# Side-chain swaps in a nanobody against a DUF5619 protein

The target was a DUF5619 domain-containing protein from unclassified Chloroflexota.

Target sequence: MKTLRLCLGEDIQFHEAQNIANAEAAKYLTDPMVLSWLNRKTGRHSPDVDCCREEGKEAWEIYAESRGGTLRVEMASQYVFIFREGLGNQTI

Starting nanobody, numbered sequentially along its chain: EVQLVESGGGLVQTGGSLRLSCTASGSISGFGNMGWYRQVPGTQYELVAGIIPDGGTIYEDSVKGRFTISRDNAKNTLYLQMNSLKPEDTGMYYCAGRDKVTNLASWGQGTQVTVSS

The two are predicted to dock like this:
């Protein structure tokens, strides 16, 4: 899985983090789709899954990997977003 | 949180047809792109067919001409019509919708399609 590590201002709000992550993912994916995320400041994650832990990986990470996650966007110690290609570069 | 539930899977002979339905617990108008994905054991989820809000569609090359995706916002339902089924189409089929605002994908639990010789 490719990881982008962003160094942003000290505190950013979650909705701002979502916008930044989506914009960064769009540089690599035609139709970026968020599979999971972690808010490190609160410990909250989506989806709210608690199964299938592995050493060194949390349930929200395994969830995204099993669904074809290819791009991880990390924002220092604040947020993580995991993406996959959605519809791809298809002519509509 | 909008939940998606797939139905319409089952066992079918080669050359047969199935129609999959994906019903949302709420309005699907909040979803942008939607699609059907499939997983064969030991593989990643692969896009089968997708649809955008304006009605444009895309298909994996192996299903073009055989499968048709459609979206009925009034019924909160996404469909996949599967014709001329082959054993290679066997897999777990998932519906997914991407939230227009957050870009977060919602996934169904899947419906099994098994195509026998």
């Amino acid at each position: 899985m490719k990881t982008l590590r962003l160094c942003l201002g000290e505190d950013i709000q979650f909705h701002e983090a979502q916008n930044i992550a989506n914009a960064e993912a769009a540089k690599y994916l035609t139709d970026p789709m968020v599979l999971s995320w972690l808010n490190r400041k609160t410990g909250r994650h989506s989806p709210d899954v608690d199964c299938c832990r592995e050493e060194g990986k949390e349930a929200w990470e395994i969830y995204a990997e099993s669904r074809g996650g290819t791009l991880r966007v990390e924002m220092a110690s604040q947020y993580v977003f995991i993406f996959r290609e959605g519809l791809g570069n298809q002519t509509i | 949180e909008v939940q998606l539930v797939e139905s319409g899977g089952g066992l079918v002979q080669t050359g047969g047809s199935l129609r999959l339905s994906c019903t949302a617990s709420g309005s699907i108008s909040g979803f942008g792109n939607m699609g059907w994905y499939r997983q064969v054991p030991g593989t990643q989820y692969e896009l089968v067919a997708g649809i955008i809000p304006d009605g444009g569609t895309i298909y994996e090359d192996s299903v073009k001409g055989r499968f048709t995706i459609s979206r009925d916002n009034a019924k909160n339902t996404l469909y996949l019509q599967m014709n001329s089924l082959k054993p290679e189409d066997t897999g777990m089929y998932y519906c997914a919708g991407r939230d227009k605002v957050t870009n977060l994908a919602s996934w169904g639990q899947g419906t099994q399609v098994t195509v026998s010789s």

All structures and changes in binding came from computation, not from measurement.

## CDR2 and CDR3

The first mutant, p.Ile58Met, changed a CDR2 residue that lay against target Leu87 and Gln90. Predicted binding was essentially unchanged. Methionine touched the same residues, suggesting that either hydrophobic side chain suited this spot. The starting nanobody remained the template, the best design so far and the parent of the next mutant.

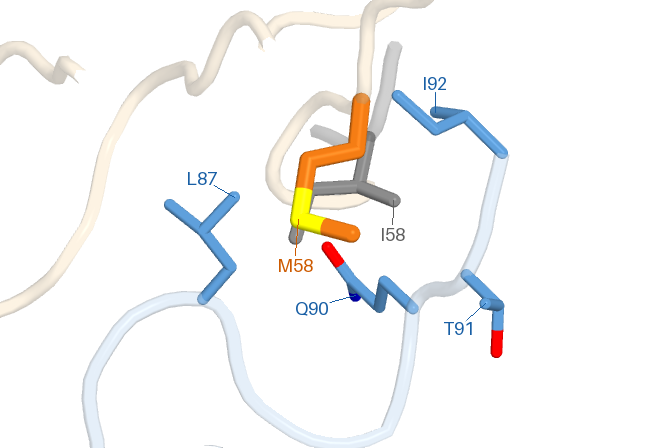
The p.Ile58Met swap near target Leu87 and Gln90, with the old side chain gray, the new one orange and target residues blue. The close-ups each come from a single predicted structure, whose polar contacts are dashed; the description keeps to bonds found in a majority of the models.

In p.Gly50Asp/p.Leu104Ile, the CDR2 glycine had grazed target Leu87, and the CDR3 leucine had rested on target Val34. Predicted affinity decreased. Asp50 met target Leu87 and Ile104 added target Trp37, but binder Asn33 lost its hydrogen bond to target Asp31. Binder Tyr37 and Ile58 also lost contact with target Arg84 and Leu87, respectively. Placing a charge against leucine may have been costly, although neither swap was tested alone.

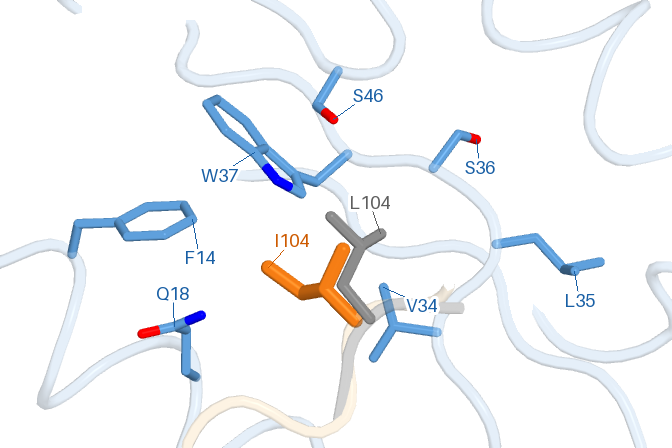
The p.Leu104Ile swap beside target Val34 and Trp37.

Next came p.Ile52Phe/p.Asn103Ser/p.Leu104Phe. Ile52 had brushed target Leu87, and Leu104 had touched target Val34. Asn103 had hydrogen-bonded to the target at Asn22 and the Pro32 backbone, while pairing its own backbone with Val34. Predicted binding was far weaker, and the mutant could not be placed reliably on the target. Serine may have been too short to replace asparagine, but either phenylalanine could also have contributed.

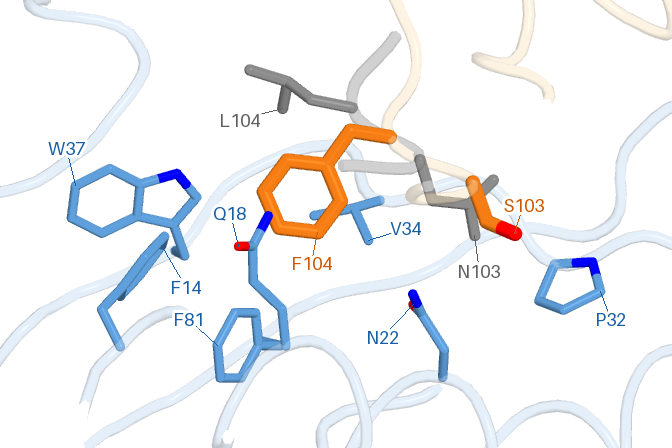
The p.Asn103Ser/p.Leu104Phe swaps with target Asn22, Pro32, Val34 and Trp37.

The single swap p.Ile52Val shortened the side chain that skimmed target Leu87. Predicted affinity stayed about level, and the template was kept. Val52 touched target Ile92 instead, apparently trading one peripheral contact for another.

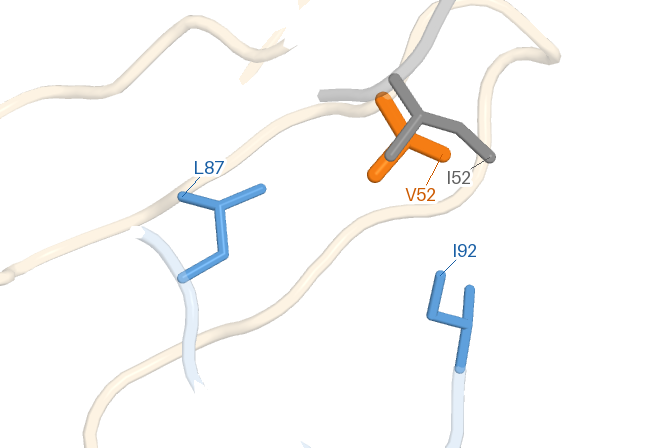
The p.Ile52Val swap near target Leu87 and Ile92.

## Around target Asp31

The mutant p.Asn33Pro/p.Arg98Lys altered both partners of target Asp31. In CDR1, Asn33 had hydrogen-bonded to it and touched target Leu87. In CDR3, Arg98 had formed a salt bridge with it, bonded to the backbone of target Pro32 and leaned on target Met33. Predicted affinity increased, and this mutant became the template.

Lys98 kept the arginine's interactions, while Pro33 kept only the Leu87 contact. Binder Tyr45 gained hydrogen bonds with target Arg67 and the Ser66 backbone, and binder Asn103 settled against target Pro32, though binder Tyr37 left target Arg84. Proline restricts a backbone, so a subtle reseating of the nanobody was plausible, but the gain could not be assigned to either swap.

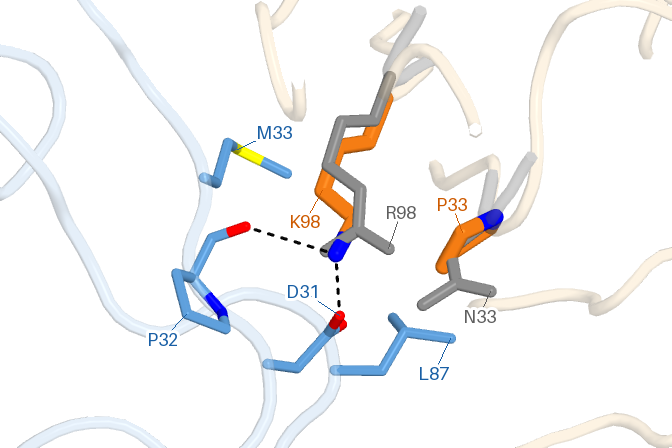
The p.Asn33Pro/p.Arg98Lys swaps with target Asp31, Pro32, Met33 and Leu87.

## Along the target strand at Val34

In p.Gly50Asn/p.Leu104Phe, larger residues replaced the glycine near target Leu87 and the leucine on target Val34. Predicted binding became much weaker. Asn50 hydrogen-bonded to the backbone of target Leu87, and Phe104 touched target Phe14, Gln18, Val34 and Trp37. Meanwhile, target Leu87 exchanged binder Leu47 for binder Tyr37 as a neighbour. As with aspartate, a side chain at position 50 may have disturbed the packing around Leu87, outweighing the added contacts.

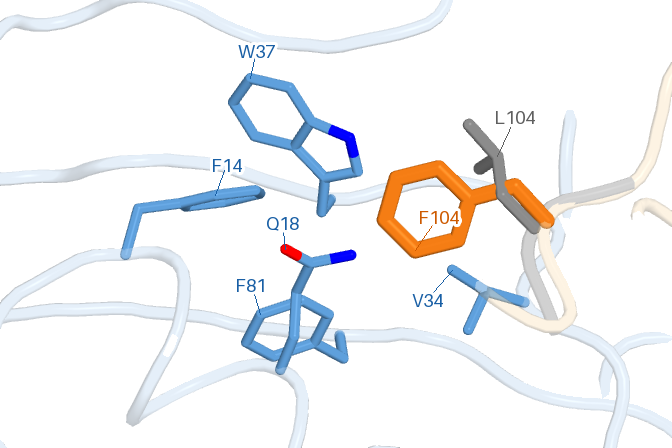
The p.Leu104Phe swap among target Phe14, Gln18, Val34 and Trp37.

The pair p.Ile52Trp/p.Asn103Val changed the isoleucine at the edge of target Leu87 and the asparagine that engaged target Asn22, Pro32 and Val34. A large decrease in predicted affinity followed, with no dependable model of the complex. Valine could not have supplied a side-chain hydrogen bond and may have fitted poorly, or tryptophan may have crowded CDR2.

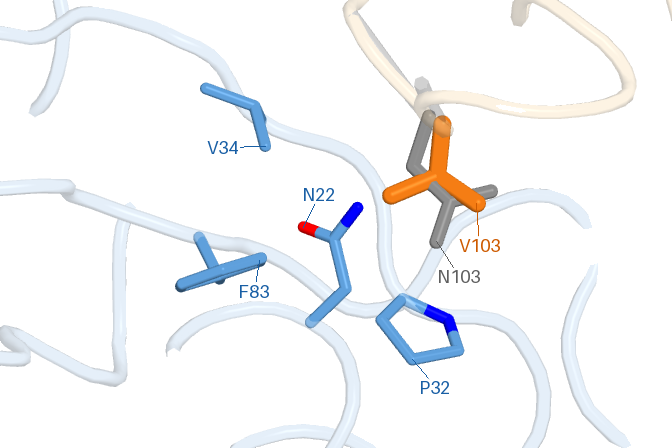
The p.Asn103Val swap with target Asn22, Pro32 and Val34.

Before p.Thr102Ile/p.Leu104Ile, Thr102 had touched target Gln18 and bonded through its backbone to target Asn22, while Leu104 had sat on target Val34. This mutant was predicted to bind far more weakly, and its placement was uncertain. Both mutants carrying Ile104 had now lost ground, hinting that branching close to the backbone was awkward there.

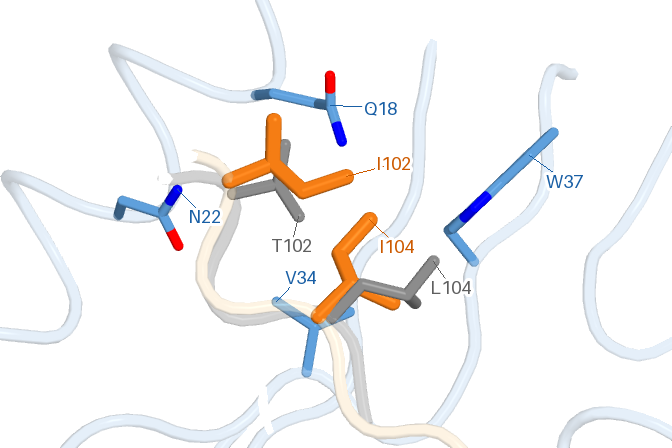
The p.Thr102Ile/p.Leu104Ile swaps, overlaid on the template's complex, near target Gln18, Asn22, Val34 and Trp37.

With p.Leu104Trp, only the leucine on target Val34 changed. Predicted binding was stronger, and the swap joined the template. Trp104 spread across target Val34, Leu35, Ser36, Trp37 and Ser46. Binder Gln44 also gained a hydrogen bond to the backbone of target Glu65, and binder Trp107 met target Met33. The broad indole ring probably covered the strand surface better than leucine had. Phe104 had instead reached toward target Phe14 and Gln18, so the ring's direction may have mattered as well as its size.

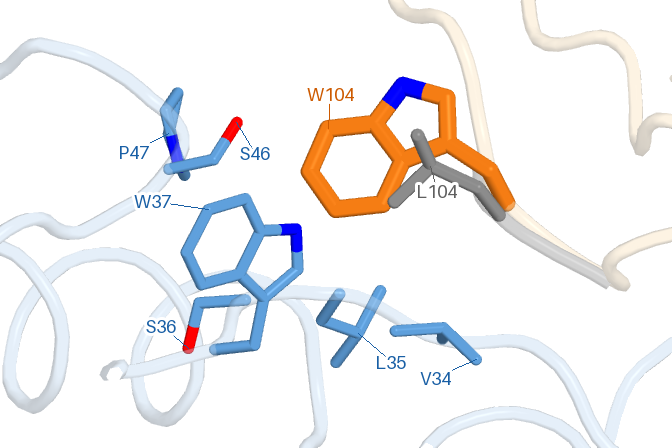
The p.Leu104Trp swap beside target Val34 through Trp37, Ser46 and Pro47.

The neighbouring swap, p.Ala105Val, replaced an alanine that touched target Met33 and shared a backbone hydrogen bond with target Val34. Predicted affinity decreased sharply. No trustworthy arrangement emerged, but the loss belonged to this swap alone. The closely paired backbones probably left little room for more than a methyl group.

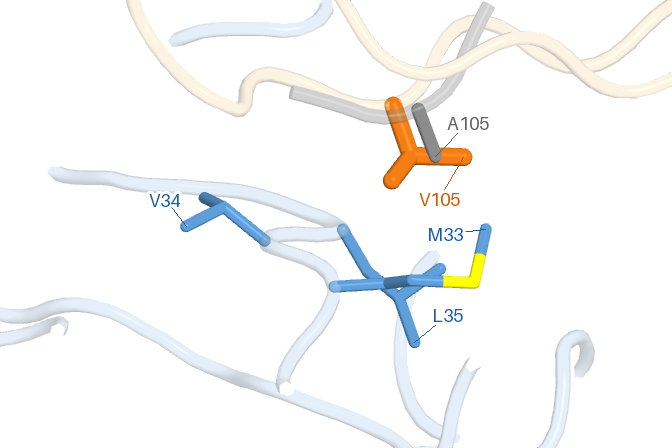
The p.Ala105Val swap with target Met33, Val34 and Leu35.

## The CDRs around target Pro32 and Leu87

In p.Pro33Leu/p.Gly56Ser/p.Asn103Tyr, Pro33 had touched target Leu87 and Gly56 had just reached target Ile92. Asn103 had contacted target Pro32 and hydrogen-bonded with target Asn22 and Val34. An increase in predicted affinity carried all three swaps into the template.

Leu33 spanned target Asp31, Met33, Gly86 and Leu87, whereas Ser56 made no lasting contact. Tyr103 gave up the hydrogen bond to target Asn22 but still lay against it and Pro32, with the backbone pairing intact. Binder Tyr37 gained a bond to the backbone of target Gly86, and binder Ile58 left target Gln90. Leucine's reach across two target segments and tyrosine's flat face may both have helped, though their effects were not separated.

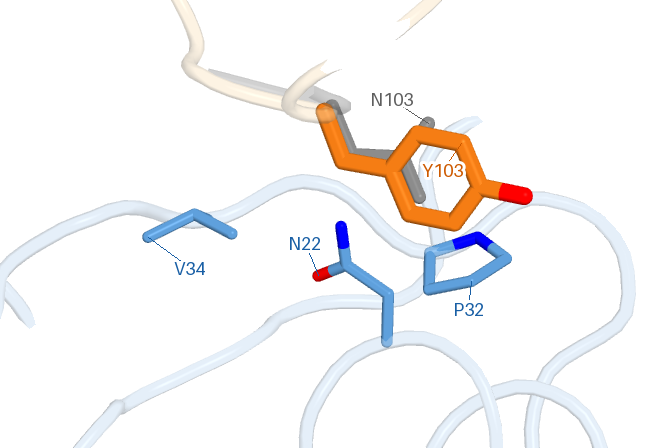
The p.Asn103Tyr swap with target Asn22, Pro32 and Val34.

The mutant p.Tyr103Lys/p.Ala105Lys replaced both residues paired with the backbone of target Val34. The tyrosine had also touched target Asn22 and Pro32, and the alanine target Met33. Predicted binding was much weaker, and the new contacts could not be established. Long, charged side chains probably suited this largely nonpolar stretch poorly, and Lys105 may have been too large, like valine before it.

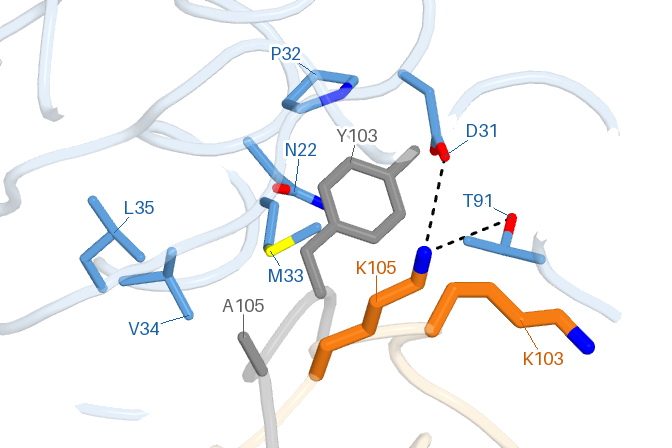
The p.Tyr103Lys/p.Ala105Lys swaps near target Asn22, Pro32, Met33 and Val34.

In p.Leu33Val/p.Ile58Val, two side chains on target Leu87 were shortened, of which Leu33 had also reached target Asp31, Met33 and Gly86. Predicted affinity decreased greatly. Val33 retained only Leu87, Val58 shifted to target Gln90, and binder Trp107 lost target Met33. Valine seemed too short to bridge the target segments from position 33, although the CDR2 swap may have shared the cost.

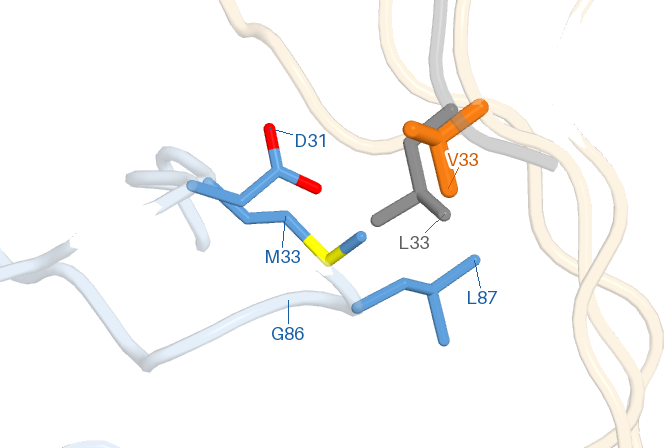
The p.Leu33Val swap with target Asp31, Met33, Gly86 and Leu87.

The swaps p.Leu33Met/p.Thr102Asn/p.Tyr103Trp changed that bridging leucine, the threonine on target Gln18 and the tyrosine on target Asn22 and Pro32. Far weaker predicted binding resulted, without a reliable structure to explain it. Methionine preserved hydrophobicity and tryptophan aromaticity, so exact shape, or the loss of threonine, may have mattered.

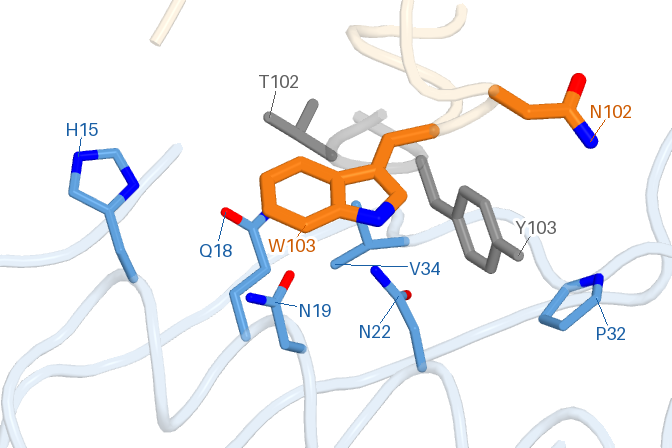
The p.Thr102Asn/p.Tyr103Trp swaps near target Gln18, Asn22 and Pro32.

In p.Lys98Arg/p.Thr102Asn/p.Trp104Phe, Lys98 had formed the salt bridge with target Asp31, Thr102 had met target Gln18, and Trp104 had covered target Val34 through Trp37, Ser46 and Pro47. Predicted affinity decreased steeply, leaving the binding geometry unresolved. Arginine had made the same salt bridge earlier, so the smaller ring or Asn102 seemed the likelier cause.

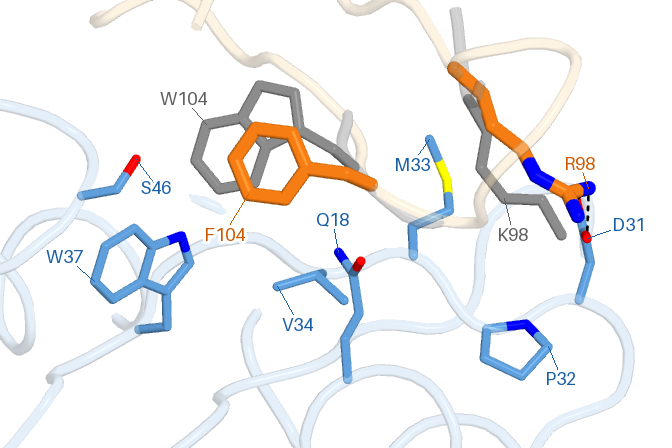
The p.Lys98Arg/p.Trp104Phe swaps with target Asp31, Val34, Trp37 and Ser46.

The mutant p.Leu33Lys/p.Tyr103Lys/p.Trp104Tyr replaced the leucine between target Met33 and Leu87, the tyrosine on target Pro32 and the tryptophan over the target strand. Binding was predicted to be far weaker, and no convincing complex was found. Burying lysine charges or shrinking the ring could each have been responsible.

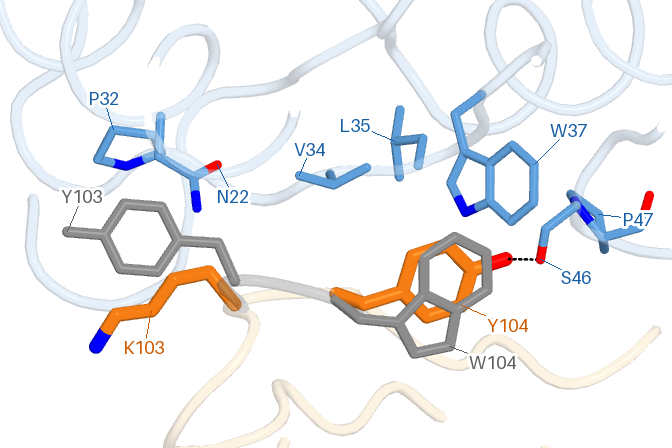
The p.Tyr103Lys/p.Trp104Tyr swaps near target Asn22, Pro32, Val34 and Trp37.

## The whole interface

The best design carried p.Asn33Leu/p.Gly56Ser/p.Arg98Lys/p.Asn103Tyr/p.Leu104Trp. Its predicted binding was far stronger than the starting nanobody's, and its interface was modelled with confidence.

Final sequence: EVQLVESGGGLVQTGGSLRLSCTASGSISGFGLMGWYRQVPGTQYELVAGIIPDGSTIYEDSVKGRFTISRDNAKNTLYLQMNSLKPEDTGMYYCAGKDKVTYWASWGQGTQVTVSS

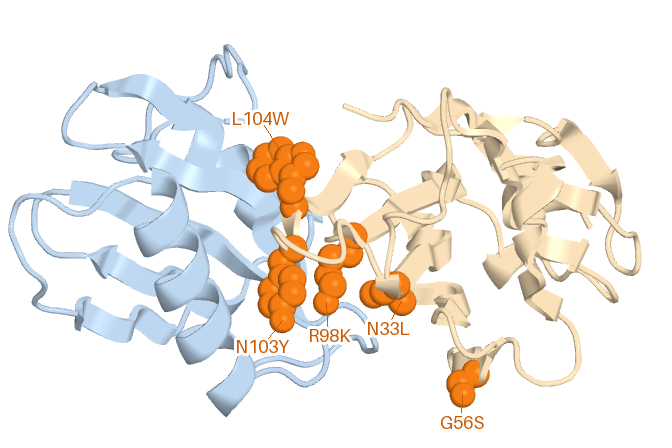
The final complex, with the target pale blue, the binder pale orange and side chains that differ from the start as orange spheres.

The predictions favored a CDR3 whose backbone paired with target Val34 through positions 103 and 105. The clearest preferences, each isolated by a single swap, were a broad tryptophan at 104 and a small alanine at 105. Combined swaps supported tyrosine at 103, threonine at 102 and a leucine at 33 that bridged target Met33 and Leu87. A positive residue at 98 faced target Asp31 in every template. Binder framework residues Tyr37, Gln44 through Leu47 and Trp107 completed the interface but were never varied.

Conservative hydrophobic swaps at binder positions 52 and 58 were tolerated when made alone. The predictions disfavored enlarging Ala105, along with combinations that added a side chain at Gly50, put valine at 33, shrank Trp104 or placed lysine at 33 or 103.